A minibinder against a Bacillales GNAT-family acetyltransferase

The surface that the binder covered on its target, a GNAT-family acetyltransferase from Bacillales, consisted mostly of β-strands. They displayed a patch of aromatic and other nonpolar side chains, with charged and polar residues around it.

Target sequence: MGKDPAGRVQTKSKTVNFNNADFFMVRREAVFMGFIALNWGFSTTKGQPFLRIQDLYVLPQFRKKGIAKLLVDKAIEVARQNNANRLQLNTGTNNESARSLYKTLGFEWFPEKVIYMYFLC

Starting binder, 87 residues: SKYTRQELFEIILNIRKIFKKTMLKVKGLDLDEDELSFMFGEFFFNIMASYLIETGAANEEEGVVELTSDQLEEIFERAKKILKELQ

Modelled complex:
């Protein structure tokens, strides 16, 4: 549930279809090395879409070889092409490896907001 | 594809829930969110890669490639079948 496709608030200046989920993989020399799954949301406050990294996975043998950067760079490119105001993700507070990776890739920790979830199952 | 991209995303989230339940039932693993993301990521990666190799799509593009809605639909059906058979 990272996207609100029923967000019916219409901006008068633009109509943009934000119903896409995008999946990309890295392939070199016929070998698949990792993937990224992206989903879209819309920020009514900013009047712009935003993009979320839902999953990022790199095969263990290809880690620390820049594959995650290639995938995140693609996500950034997609976000820019669609006038997204930000690219965001959630990760566990104890997941030091993921947090270090995203910090290295230029993501900033945004401690001013917390996430509350209501689980429907 | 008979599904929109949004519908396909909702399907993968449901498959992820089924995977979590399957791991608990079959392996006794009560995965937290970090463990689930890692293990489901590996599970889903293997199905995607196997599909693309089997259909010949793996030999058409190098670099960062996008999966189409038709490909994702077939991949999701394979994932569901595998999990159903494990239960």

Every structure and binding outcome described here was computed rather than measured.

In the starting model, the binder's second helix lay across target F23, M25, F32, F35 and Y57, while its first helix reached target A21, N39 and Q54. A short binder strand and its flanking loops made backbone hydrogen bonds with target F23, M25 and R27. Each round altered the baseline, meaning the best design up to that point, and was judged against it.

1. Once M48Y was made, the binder was predicted to grip the target far more loosely than the baseline did. M48, in the second helix, had rested against target M25 and F35. The tyrosine variant could not be placed reliably on the target, leaving no new contacts to inspect. A plausible inference was that a flexible methionine fitted where a rigid, hydroxyl-bearing ring could not. M48 stayed.

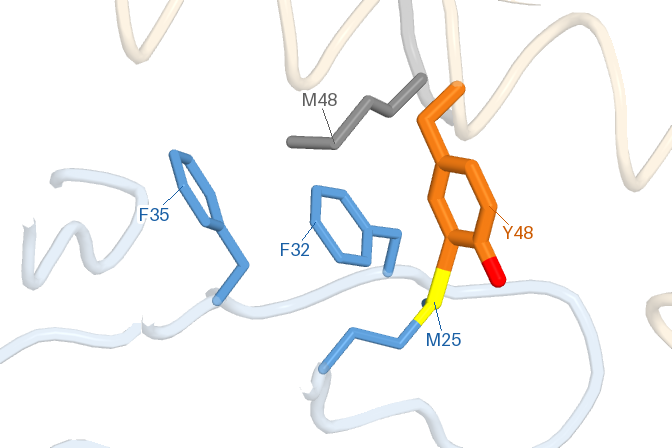
M48Y near target M25, F32 and F35, with the old side chain gray, the new one orange and target residues blue. In every panel, a dashed line is a polar contact in that particular model; some don't hold up in repeat predictions, and the text doesn't count them.

2. In the modelled complex, the E61W variant bound more favorably than the baseline. The backbone of this loop residue had hydrogen-bonded to target R27, which the tryptophan only grazed. Nearby, binder V64 gained contact with target V26 and L70, and binder L67 with target F23, although binder E62 lost a hydrogen bond to the backbone of target A30. The benefit may therefore have come indirectly, through better seating of the strand. E61W was carried forward.

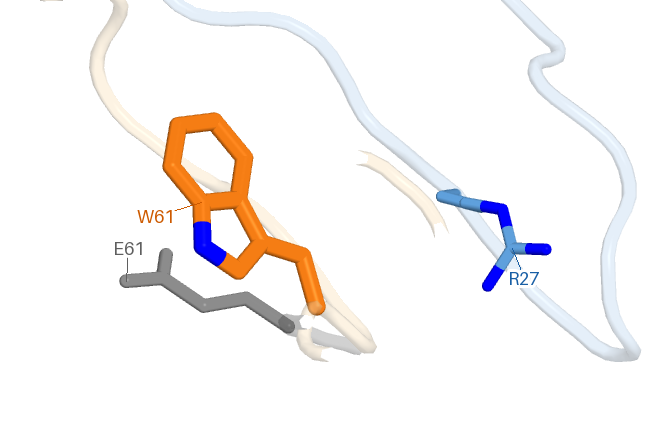
E61W beside target R27.

3. The predictions placed F38E with V65L far above the baseline. In the second helix, F38 had leaned on target Y57 and R63, whereas E38 formed a salt bridge with R63, pairing a carboxylate with its positive charge. Strand position 65 kept its backbone hydrogen bond to target M25. The salt bridge looked the likelier cause, but this round alone could not separate the substitutions. Both entered the baseline.

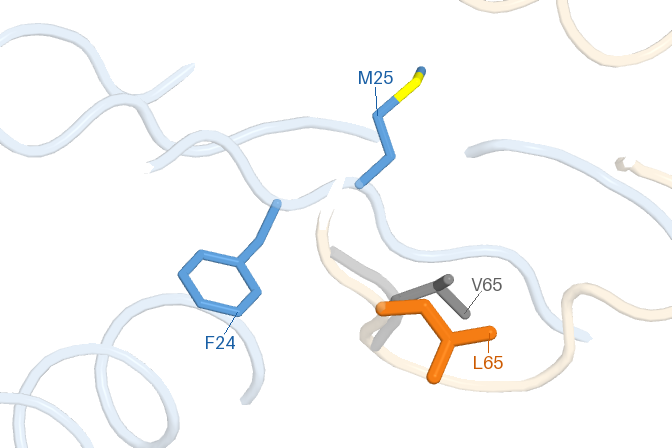
V65L with target F24 and M25.

4. I12Y improved the predicted affinity for the target. From the first helix, I12 had touched only target F23. Tyrosine kept that contact, reached target A37 and D55, and hydrogen-bonded to D55, suggesting that a ring with a polar tip suited this boundary between nonpolar and charged surface. Binder L13 also met target Q54, and the backbone of binder W61 bonded to target R27. The baseline now included Y12.

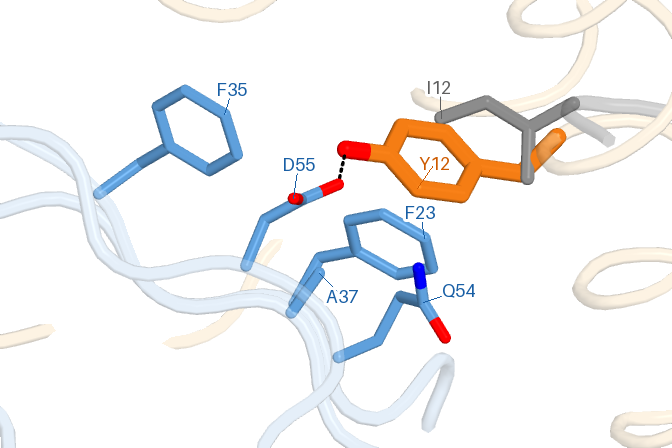
I12Y among target F23, F35, A37, Q54 and D55.

5. For F44R, the forecast was worse binding. F44, in the second helix, had lain against target F23 and F35, and arginine retained only F35. Binder F76 picked up target F23, while binder L67 lost target M25. Placing a charge among aromatic side chains probably cost hydration without a salt bridge in return. F44 was retained.

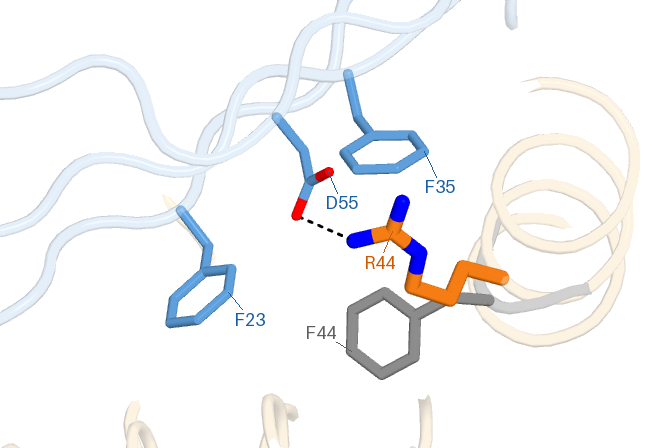
F44R with target F23, F35 and D55.

6. Under E42V, computed binding was preserved. Both glutamate and valine at this second-helix position touched target Y57, implying that the contact needed no charge. Binder S69 gained hydrogen bonds to the backbone of target N19 without evident benefit, and the baseline stood.

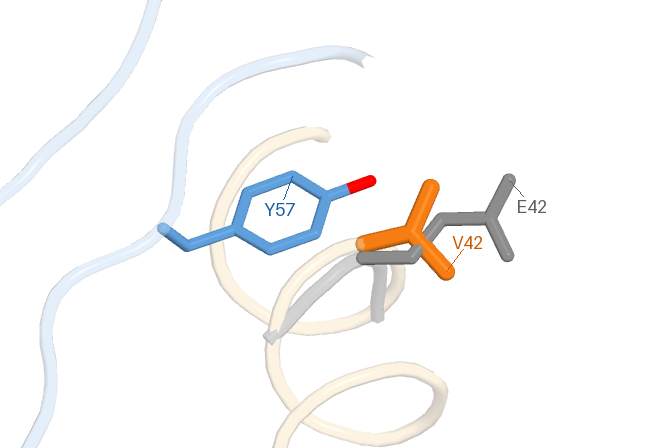
E42V next to target Y57.

7. With F44M in place, the binder was expected to hold the target about as tightly as the baseline did. Like arginine, methionine kept target F35 and gave up F23, which binder F76 then contacted. That comparison pointed to arginine's charge, more than the missing ring, as the trouble in round 5. The substitution was not adopted.

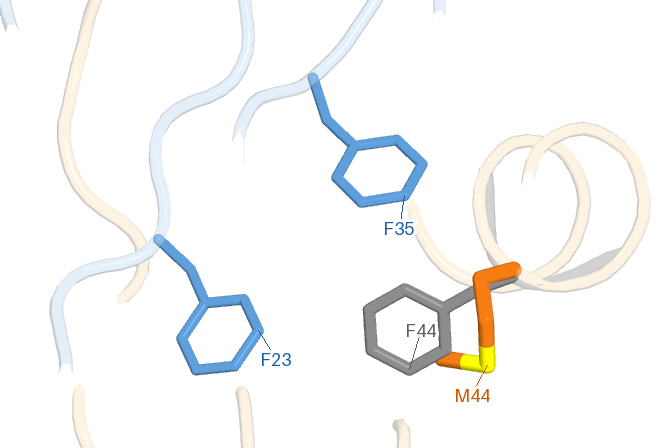
F44M beside target F23 and F35.

8. In the modelled complex, the Q6F variant bound about as favorably as the baseline. Q6, in the first helix, had only brushed target N39 and W40, and phenylalanine merely skimmed W40. The position seemed too peripheral for a larger nonpolar group to bury much surface. Q6 remained.

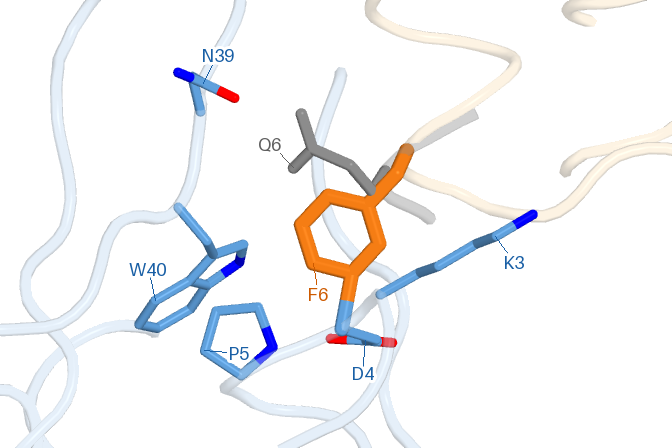
Q6F with target K3, D4, P5, N39 and W40.

9. The predictions put L65V level with the baseline. Either residue made the backbone hydrogen bond to target M25, an interaction that requires no particular side chain. Because this reversal undid half of round 3 at no apparent cost, F38E most likely accounted for that large gain. The baseline kept L65.

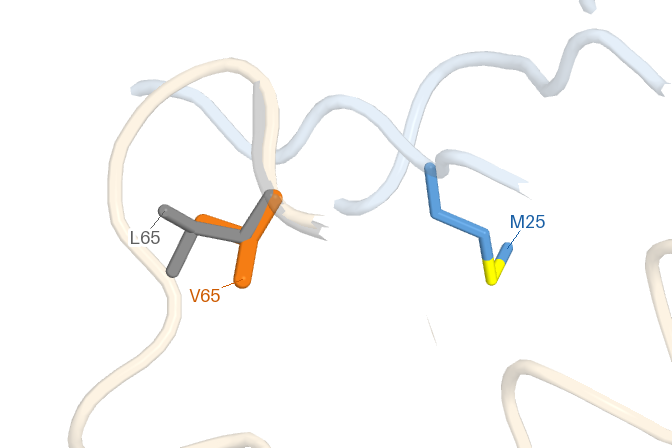
L65V alongside target M25.

10. E62D left the predicted affinity essentially as it was. The loop glutamate had hardly engaged the target, but the shorter aspartate formed a salt bridge with target R27, touched R28 and hydrogen-bonded to the backbone of E29 and A30. Meanwhile, binder W61 lost its hold on target M25 and its packing against R27. The neighbors appeared to trade contacts, and E62 stayed.

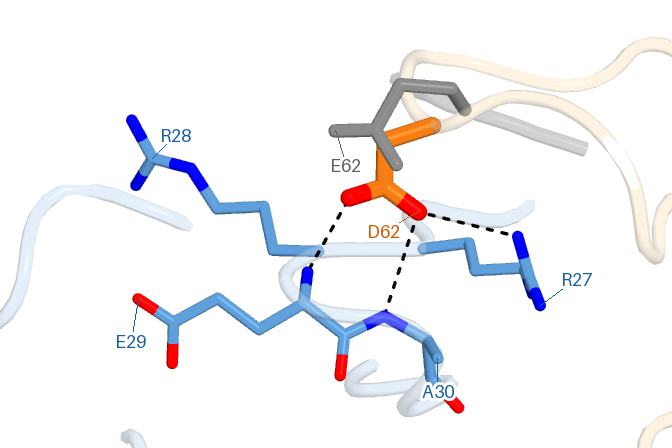
E62D with target R27, R28, E29 and A30.

11. For F44H, the forecast was no real change. Histidine lost target F23 and scarcely reached F35, while contacts shifted in the binder's loop before the strand. Tolerance of a polar but usually neutral ring suggested that close packing at position 44 was dispensable, and fitted the charge explanation for arginine. The baseline was unchanged.

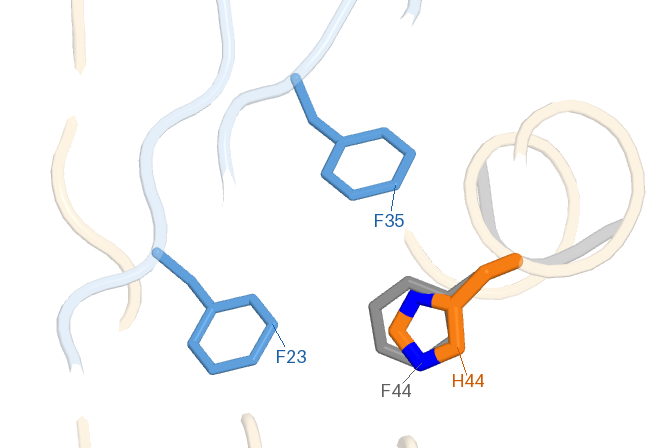
F44H near target F23 and F35.

12. Modelled binding held steady under L65M. The backbone hydrogen bond to target M25 persisted, and binder V64 added a contact with target L71. As with valine, position 65 seemed to contribute through its main chain. Methionine was not carried forward.

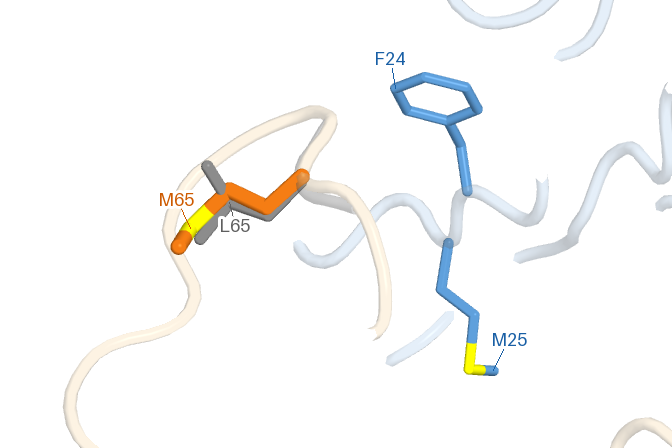
L65M beside target F24 and M25.

13. Once L65A and E66R were made, the predicted grip was about as tight as the baseline's. Alanine preserved the backbone bond to target M25. E66 had sat near the like-charged target D22, whereas arginine formed a salt bridge with it, kept target F24 and reached N20. The contacts did not explain why better charge pairing brought no gain, though the substitutions might have offset each other. Neither was kept.

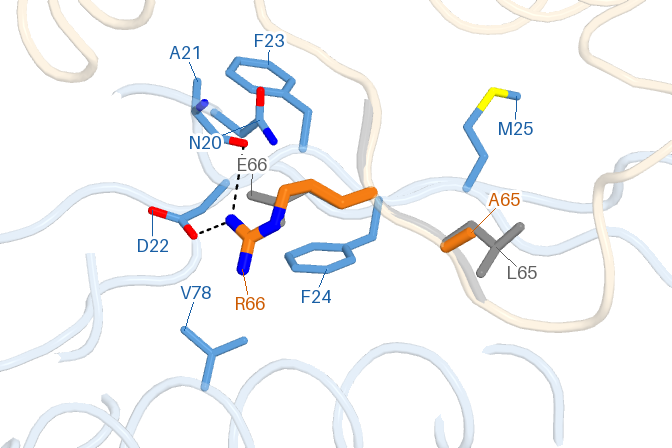
E66R and L65A with target N20, A21, D22, F23, F24, M25 and V78.

14. In the modelled complex, the variant carrying A58D and W61K bound about as well as the baseline. A58 had contacted target R27 and F32, and W61 had contacted both of those and M25. Aspartate found no stable partner, and lysine only grazed R27. Binder E62, however, gained a salt bridge to target R27 and packing against R27 and R28, which may have compensated. Both substitutions were set aside.

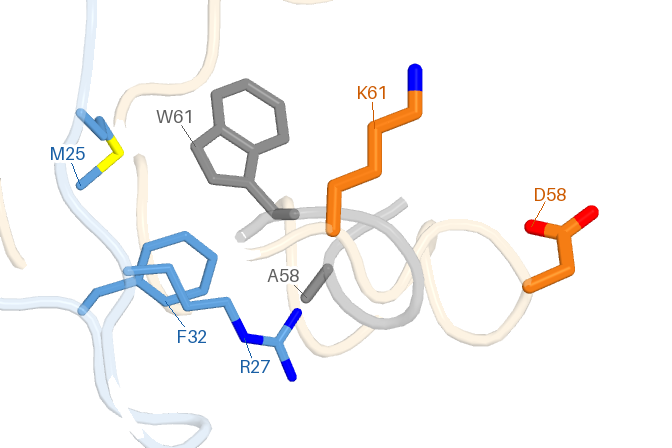
W61K and A58D near target M25, R27 and F32.

15. The predictions ranked F9Y with A58D alongside the baseline. In the first helix, tyrosine kept target N39 and Q54, exchanged L38 for A21 and hydrogen-bonded to Q54. This time, with W61 present, D58 retained alanine's contacts and added a salt bridge to target R27. The new polar bonds may only have repaid the cost of shedding water. The baseline kept F9 and A58.

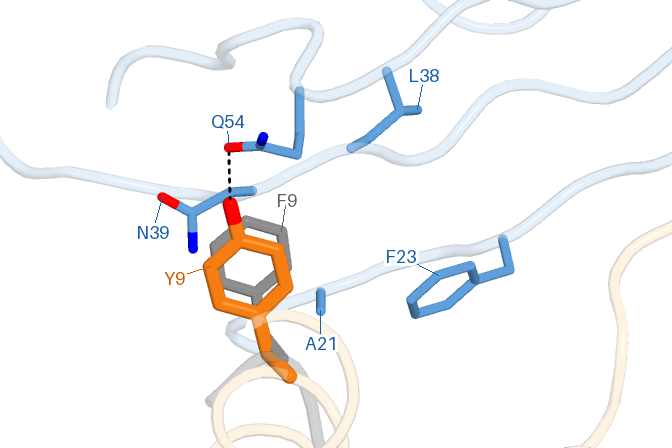
F9Y among target A21, F23, L38, N39 and Q54.

16. I53Q made little difference to the expected affinity. Glutamine at this second-helix position lay against target F32 as isoleucine had, presumably using its methylene groups. In the adjoining loop, binder W61 lost contacts while N59 and E62 gained them. I53 stayed.

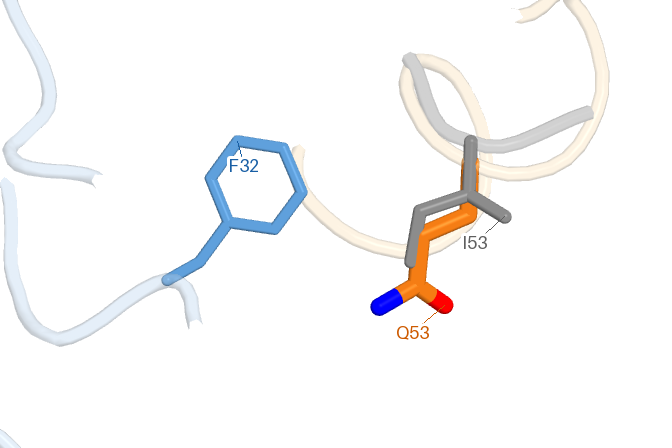
I53Q next to target F32.

17. For F44L, the outlook was much the same predicted binding. Leucine behaved like methionine, keeping target F35 while binder F76 took up target F23. Binder L67 lost target M25, as it had with arginine, so that loss alone was unlikely to explain round 5. F44 remained in the baseline.

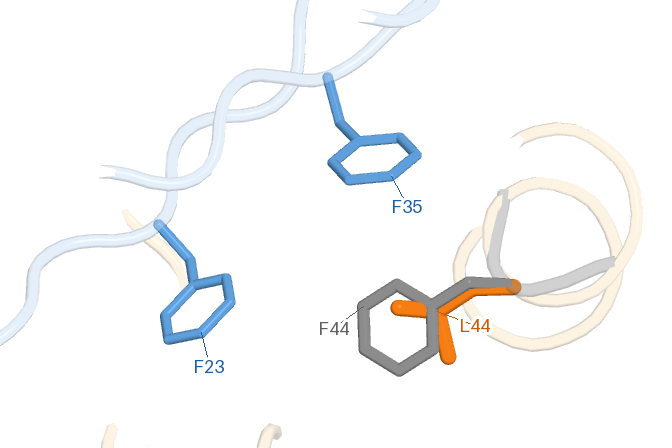
F44L with target F23 and F35.

18. Computed binding was maintained under L72V. The smaller residue, in the third helix, still touched target F23 and also met A21, while binder F76 joined in against F23. This nonpolar contact apparently tolerated a shorter side chain, but the substitution was not taken up.

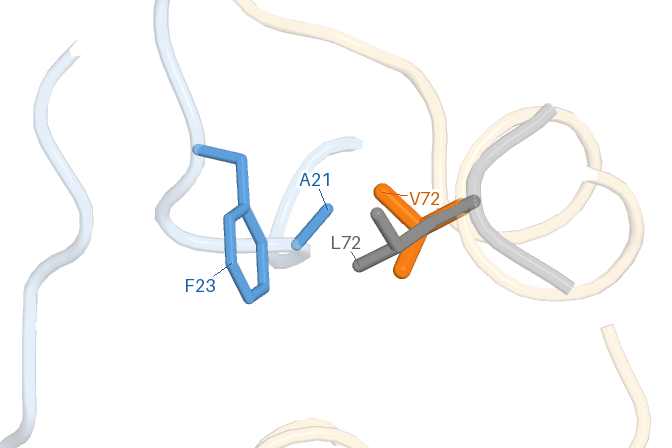
L72V beside target A21 and F23.

19. With I53L made, the binder was predicted to hold on about as firmly as the baseline. Leucine kept the contact with target F32, and the binder's loop again traded W61 contacts for E62 contacts. Taken with glutamine, this suggested that the exact shape at position 53 mattered little. The baseline stood.

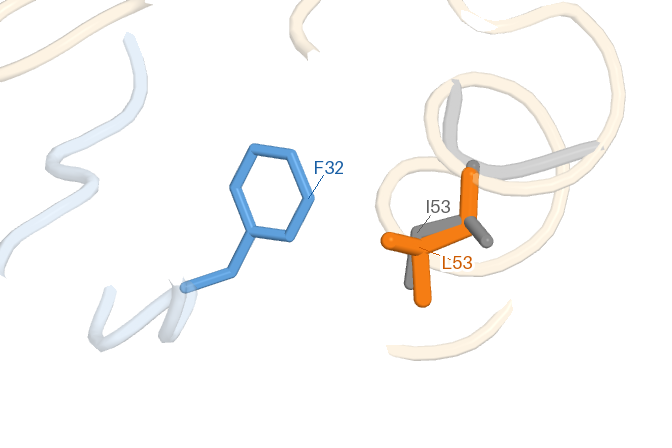
I53L alongside target F32.

The best design overall was the baseline established in round 4. It carried I12Y, F38E, E61W and V65L, and was predicted to bind far better than the starting design, with a confidently modelled interface.

Final sequence: SKYTRQELFEIYLNIRKIFKKTMLKVKGLDLDEDELSEMFGEFFFNIMASYLIETGAANEWEGVLELTSDQLEEIFERAKKILKELQ

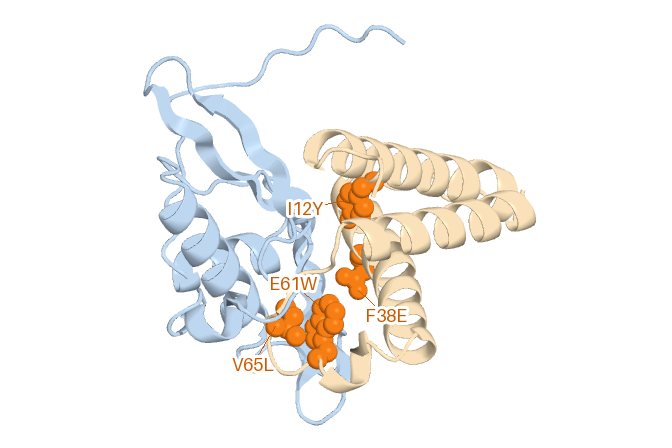
The whole final complex, with the target pale blue, the binder pale orange and the side chains that differ from the start as orange spheres.

The predictions favored a nonpolar second-helix face over target M25, F32 and F35, supplied by binder F45, M48, A49 and L52. F45 had the broadest contacts, although it was never varied. Position 48 did far better with flexible methionine than with tyrosine, while position 44 accepted phenylalanine, methionine, leucine or histidine. Beside this face, binder positions 63, 65 and 67 paired with the target's backbone, and each nonpolar side chain tried at 65 appeared to serve.

Around that core, the models favored glutamate at binder position 38 facing target R63, tyrosine at 12 spanning target F23 and D55, and tryptophan at 61, although the loop could apparently compensate for its loss. Extra salt bridges to target D22 or R27 brought no net gain in the variants that made them. What the predictions advised against was a bulky, polar-tipped ring at binder position 48 and a positive charge at 44, both directed into the target's nonpolar patch.